# Editing a nanobody against an HMA domain-containing protein

The target was an HMA domain-containing protein from Verrucomicrobiota.

Target sequence: MIEIEIYAAGVRNLEKILELDHELEAVPGLRYKVDSNHDIVYLDFDEPTLRIQEIRSIFRKIGLDPRVVGAVPDELNPKSKTQPLHLPS

Starting nanobody: QVQLVESGGALVQPGGSLRLSCAASGFTFSNSITRWYRQAPGKEREWVAAILSVGNVTTYEDSVKGRFTISRDDARNTVYLQMNSLKPEDTAVYYCAAVEFESPGGIKLTSRNTHWGQGTQVTVSS

Predicted starting complex, target first:
């Protein structure tokens, strides 16, 4: 199980929760929880199906500014000789 | 365990209306997100509409906004898709899927819709 915490101001808004659900529903083995008091989303992965860049892009697509709480798990930020890293932050 | 059963699909003329039902057993819609999908022959499955039971918040794919309405009836443990002004492009098999929240204090969902029905066929043909 791979866990990451994302702070995104405004994510507890119910319309944003539904927009987030729409973006995440196609991701295999992903579960999430929204902390309705603190604008934090907890993501749980069975396997590293997304990179951190892709996770950030999902939040930005729905108009939010994601901030990782704590460290990015190594599984979501793999090093690769063949994969140039072009992540917006 | 959880079973979702779609019904109400039929052959209708363009401009017509149908109401689809998604009835649940082993599961309660009152604490869930429920989604409708459709898949036309030879096409990828596409999302159509969703309802978040908290606050009854709804959202729709652009092509169905103003024509389709998702709703729920807790007494019957059923979610509906009211489809008005139907077009031939709406022809598809319609599926529902649902996920539960952890409540209170947060919403815990899985991106895997673990419960799909067999679907219900909607055909819009003149």

All structures were computer-generated, and all effects on binding were predicted from them rather than measured.

## CDR2 along the target helix, and the CDR3 glycines

The first candidate carried I33→V/T59→L. Binder I33 had rested against target L18 and D21, and T59 against target L18. With these edits, predicted binding improved, and both were kept. V33 only grazed its partners, but L59 spanned target L18, E19 and H22. Leucine's longer nonpolar side chain probably covered more of the helix, although the edits were not tested separately.

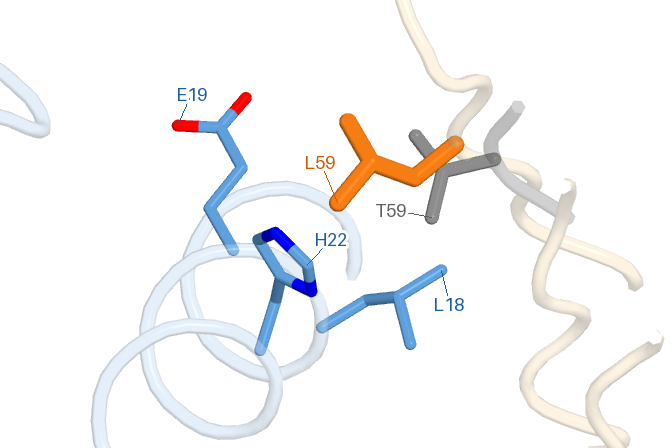
T59→L beside target L18, E19 and H22, with the old side chain gray, the new one orange and target residues blue. These views use one predicted model apiece and draw its polar contacts as dashes; only those that persist from model to model count as bonds in the text.

Next came V54→I/G105→Q. V54 had contacted target L14, while G105 had skimmed target residues K33 to S36. The pair appeared inconsequential for predicted binding and was dropped. I54 still met target L14, Q105 only brushed target K33, and binder R112 lost its salt bridge to target D46. Neither larger side chain found a new partner.

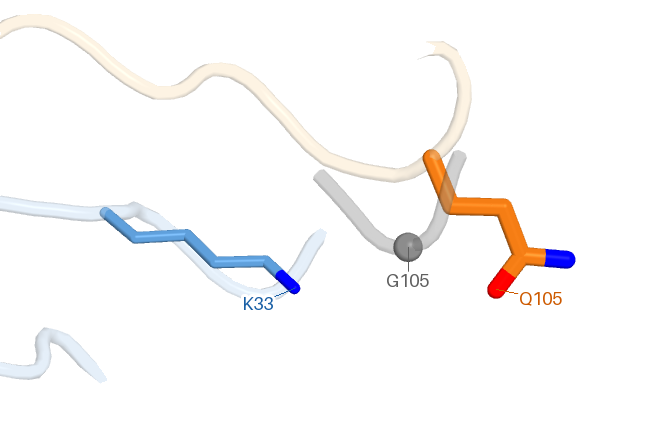
G105→Q near target K33.

L59→T/G105→T/G106→E replaced the leucine on target L18, E19 and H22, along with two glycines lightly touching target K33, V34 and S36. This candidate was expected to fall far short of the best design so far. T105 hydrogen-bonded to target S36 and E106 formed a salt bridge with target K33, but T59 reached only target L18. The polar gains apparently could not offset lost helix coverage or lost glycine flexibility.

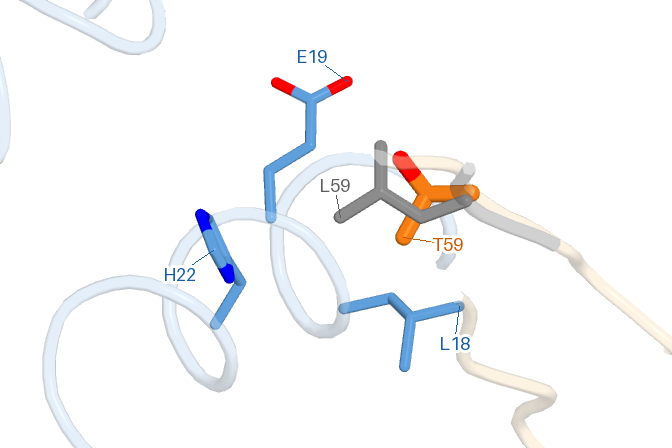
L59→T beside target L18, E19 and H22.

## CDR3 along the target strand

In V54→I/K108→T/R112→W, the original residues had contacted target L14, K33 and D46, respectively. The predicted outcome, relative to the best design so far, was a gain, and all three edits were carried forward. I54 and T108 kept the same partners, while W112 traded the salt bridge for packing against target R31, Y32 and K33. The binder shifted, moving the backbone pairing of I107 from target V34 to S36, and that of L109 from target Y32 to V34. Tryptophan's broad ring may have favored this alignment, though its contribution was not isolated.

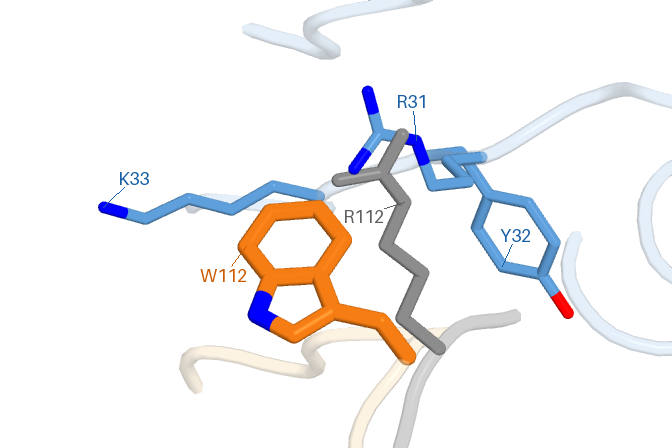
R112→W beside target R31, Y32 and K33, with the earlier binder overlaid on the new pose.

G105→E/L109→M/T110→E followed. L109 had lain against target D21 and paired with the backbone of target V34; G105 had grazed target N37, and T110 target Y32 and K33. With these edits, the binder's modelled hold loosened. M109 still met target D21 but lacked the backbone bond, and neither glutamate found a stable partner. Poorer strand pairing was a plausible cause.

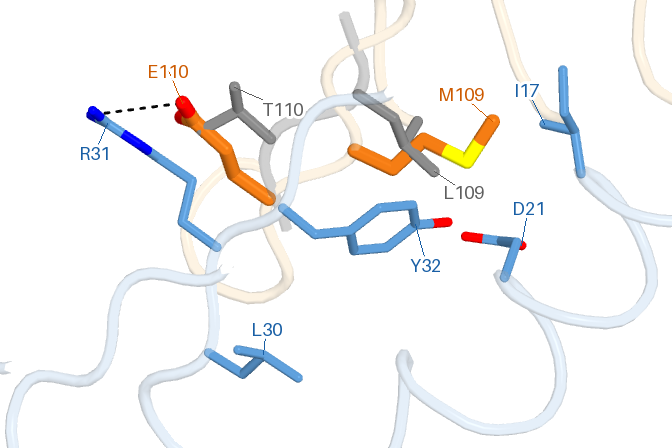
L109→M/T110→E near target I17, D21 and L30 to Y32, with the earlier binder overlaid on the new pose.

V33→I/W112→P altered a valine barely reaching target L18 and D21, and the tryptophan lying across target R31 to K33. The prediction was a probable impairment, and a large one. No reliable pose emerged, so contacts could not explain it. Because the starting design had accommodated I33, suspicion fell on proline, which restricts the backbone and lacks tryptophan's broad surface.

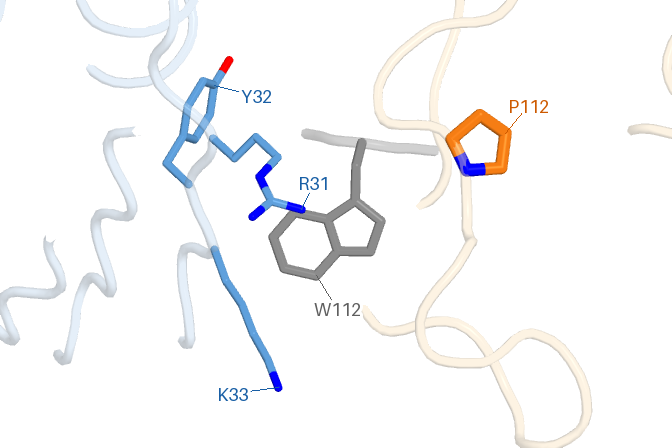
W112→P near target R31, Y32 and K33, with the candidate overlaid on the earlier design's pose.

## The helix's acidic and nonpolar patches

R35→Y/L52→I replaced an arginine that had formed a salt bridge with target D21 and touched target E25, plus a leucine on target L14 and L18. Predicted binding weakened. Y35 hydrogen-bonded to target D21 and I52 kept leucine's partners, but binder I54 and V57 lost target L14 and L18, respectively. Neutral tyrosine probably suited the acidic patch less well, and isoleucine may have disturbed neighboring packing.

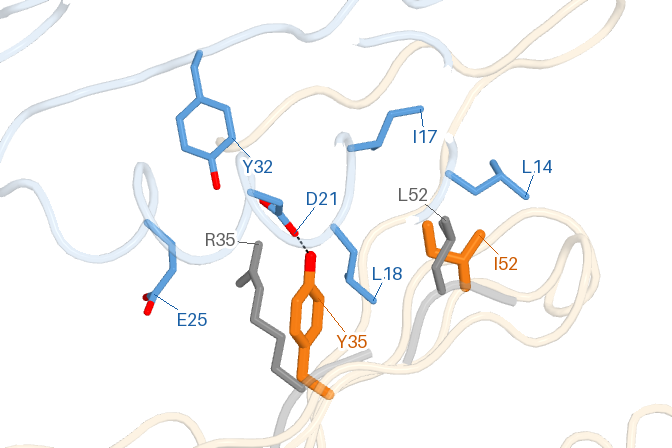
R35→Y/L52→I among target L14, L18, D21 and E25.

The next candidate was L59→Y/T108→P/T110→N. L59 had covered target L18, E19 and H22, T108 had met target K33, and T110 had brushed target Y32 and K33. The combination appeared detrimental to predicted binding. Y59 kept the same partners and N110 hydrogen-bonded to target L30 and Y32, but P108 barely reached the strand and binder G106 lost its bond to target N37. Proline may have distorted the loop enough to outweigh the added contacts.

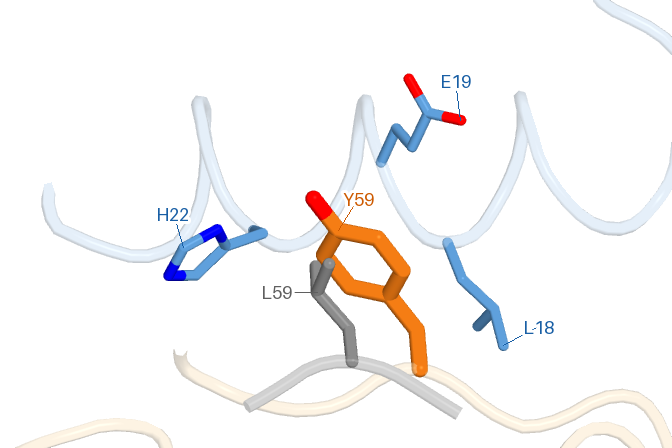
L59→Y beside target L18, E19 and H22.

I54→L/L59→F/I107→L changed that same leucine, the isoleucine on target L14, and the isoleucine that had touched target I17 and bonded to target S36. The candidate was expected to bind far less well than the best design so far. L54 and F59 retained their partners, but L107 lost target I17, and binder G106 again lost target N37. Leucine's different branching possibly unseated this part of CDR3.

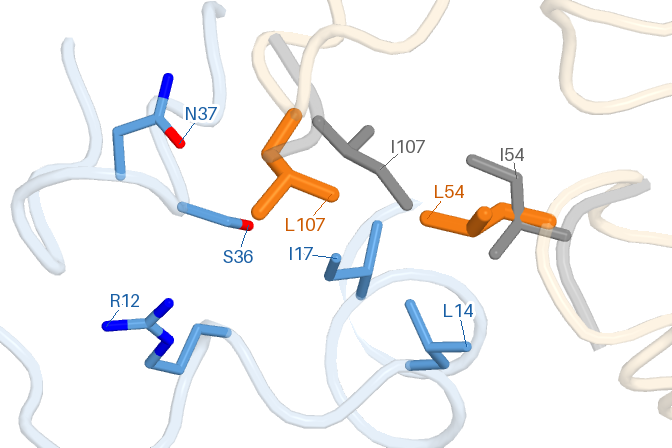
I54→L/I107→L near target L14, I17, S36 and N37.

In I54→V/L59→A/S111→H, the same two CDR2 positions changed along with S111, which had hydrogen-bonded to the backbone of target Y32. The computed outcome was a large loss. V54 still touched target L14 and H111 reached target D21, E25 and Y32, but A59 scarcely met the helix, and CDR3 lost backbone bonds to target Y32, V34 and N37. Alanine was probably too small, and histidine too bulky for close strand pairing.

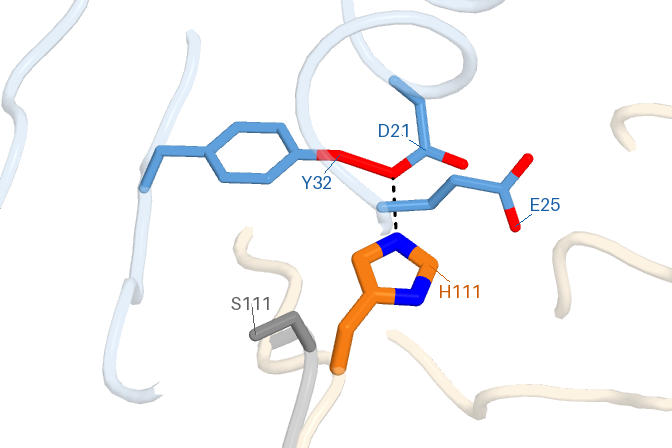
S111→H near target D21, E25 and Y32, with the earlier binder overlaid on the new pose.

## Around target L14

V33→I/V57→P replaced one valine lightly touching target L18 and D21, and another resting on target E15 and L18. The binder's predicted hold tightened, and both edits were kept. I33 settled against target L18 and D21, P57 met target L14, and binder L109 added packing against target V34, although binder L52 lost target L18. Fuller packing at position 33, a stiffer CDR2, or both may have helped.

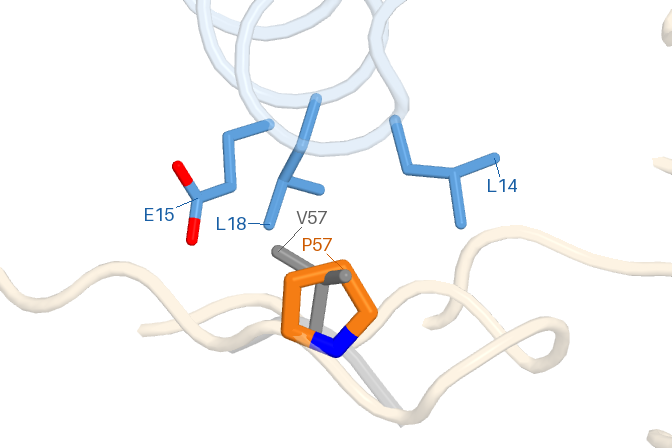
V57→P beside target L14, E15 and L18.

G55→N/I107→V involved a glycine grazing target L14 and the isoleucine contacting target I17 and S36. The prediction was a probable wash, so neither edit was retained. N55 leaned on target L14, and V107 preserved isoleucine's contacts. Valine branches close to the backbone as isoleucine does, which may explain why it kept the packing that leucine had lost.

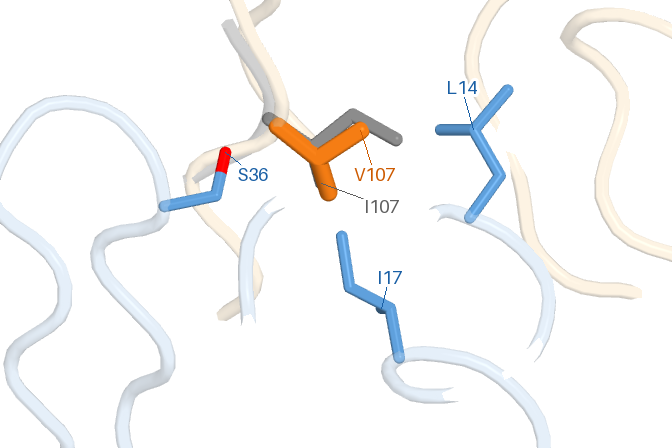
I107→V near target L14, I17 and S36.

## From target D21 back along the helix

R35→K/W112→E replaced the arginine engaging target D21, E25 and Y32, and the tryptophan on target R31 and Y32. Predicted binding weakened sharply. K35 formed salt bridges with both acidic residues but lacked the hydrogen bond to target Y32, while E112 sat near the similarly charged target D46. Repulsion and lost aromatic packing were likely contributors, leaving lysine's own effect uncertain.

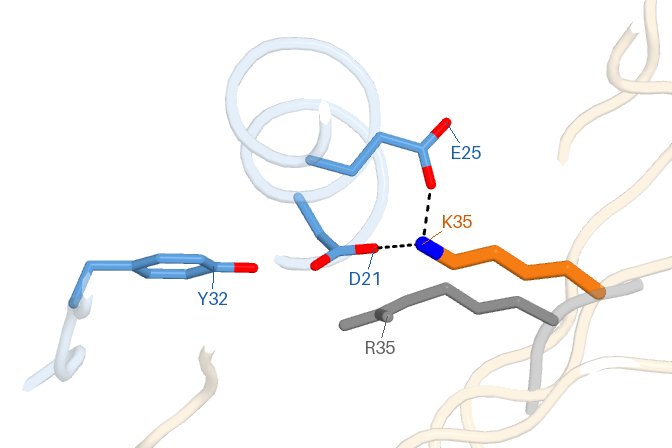
R35→K beside target D21, E25 and Y32.

In I33→L/I51→V, I33 had pressed against target L18 and D21, whereas I51 had hardly reached target L18. The edits appeared inconsequential for modelled binding and were not kept. Both new residues reproduced the old contacts, suggesting room for modest changes in nonpolar shape.

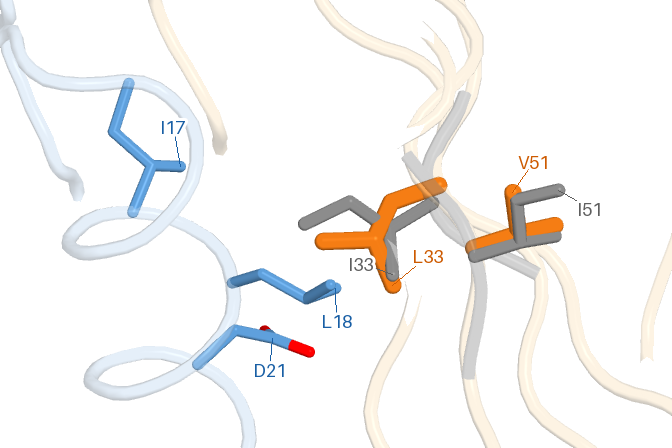
I33→L/I51→V near target I17, L18 and D21.

L52→V/G105→R changed a leucine on target L14 and a glycine skimming target N37. This candidate was expected to fall far below the best design so far. V52 touched target L14 and L18, and R105 still only skimmed target N37. Binder I33 lost its helix packing and R35 its packing against target E25, so the shorter valine may have altered how the helix was seated.

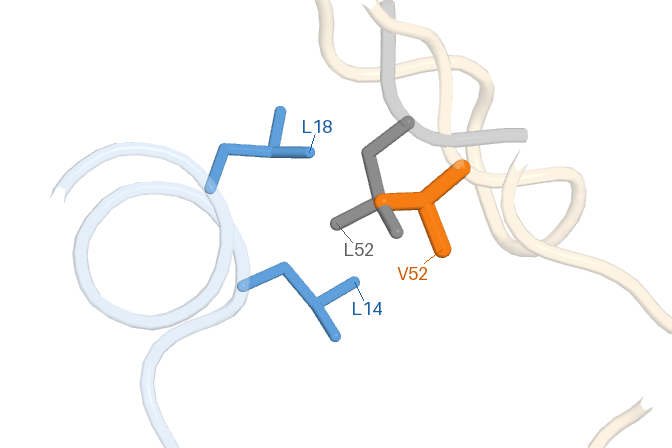
L52→V beside target L14 and L18.

L52→I/P57→K replaced two residues that had both rested on target L14. Against the best design so far, the predicted outcome was a loss. I52 met target I17 and L18 instead, and K57 formed a salt bridge with target E15. That charge pair probably did not repay the reduced coverage of target L14 or the loss of proline's rigidity.

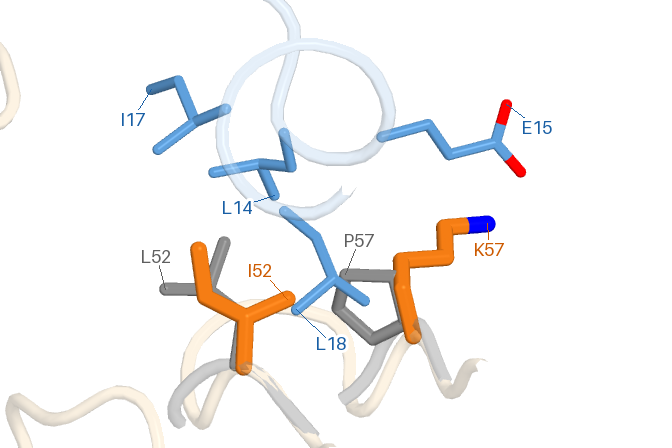
L52→I/P57→K among target L14, E15, I17 and L18.

## The whole interface

The best design overall carried V54→I/V57→P/T59→L/K108→T/R112→W, with position 33 back at isoleucine. It was predicted to bind far better than the starting nanobody, through a confidently modelled interface.

Final sequence: QVQLVESGGALVQPGGSLRLSCAASGFTFSNSITRWYRQAPGKEREWVAAILSIGNPTLYEDSVKGRFTISRDDARNTVYLQMNSLKPEDTAVYYCAAVEFESPGGITLTSWNTHWGQGTQVTVSS

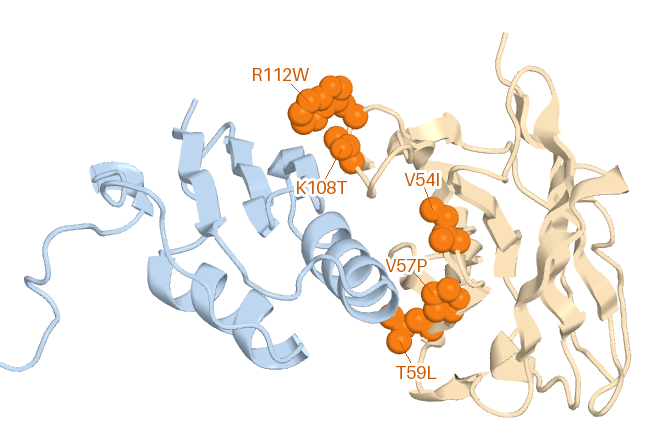
The final complex, with the target pale blue, the binder pale orange and side chains that differ from the start shown as orange spheres.

Because edits came in groups, preferences at single positions remained inferences. On the helix, the predictions favored nonpolar coverage: binder L52, I54 and P57 around target L14, isoleucine or leucine at binder position 33, and L59 across target L18, E19 and H22. They also favored keeping binder R35 against the acidic target D21 and E25. Framework Y37 and W47, never edited, met target E25 and H22.

Along the strand, the predictions favored preserving the backbone hydrogen bonds of binder G106, I107, L109 and S111, with isoleucine or valine at 107 and tryptophan at 112. They disfavored candidates with smaller or aromatic residues at binder position 59, isoleucine or valine at 52, proline at 108 or 112, or glutamate in this stretch of CDR3. New salt bridges did not rescue predicted binding where existing packing had been given up.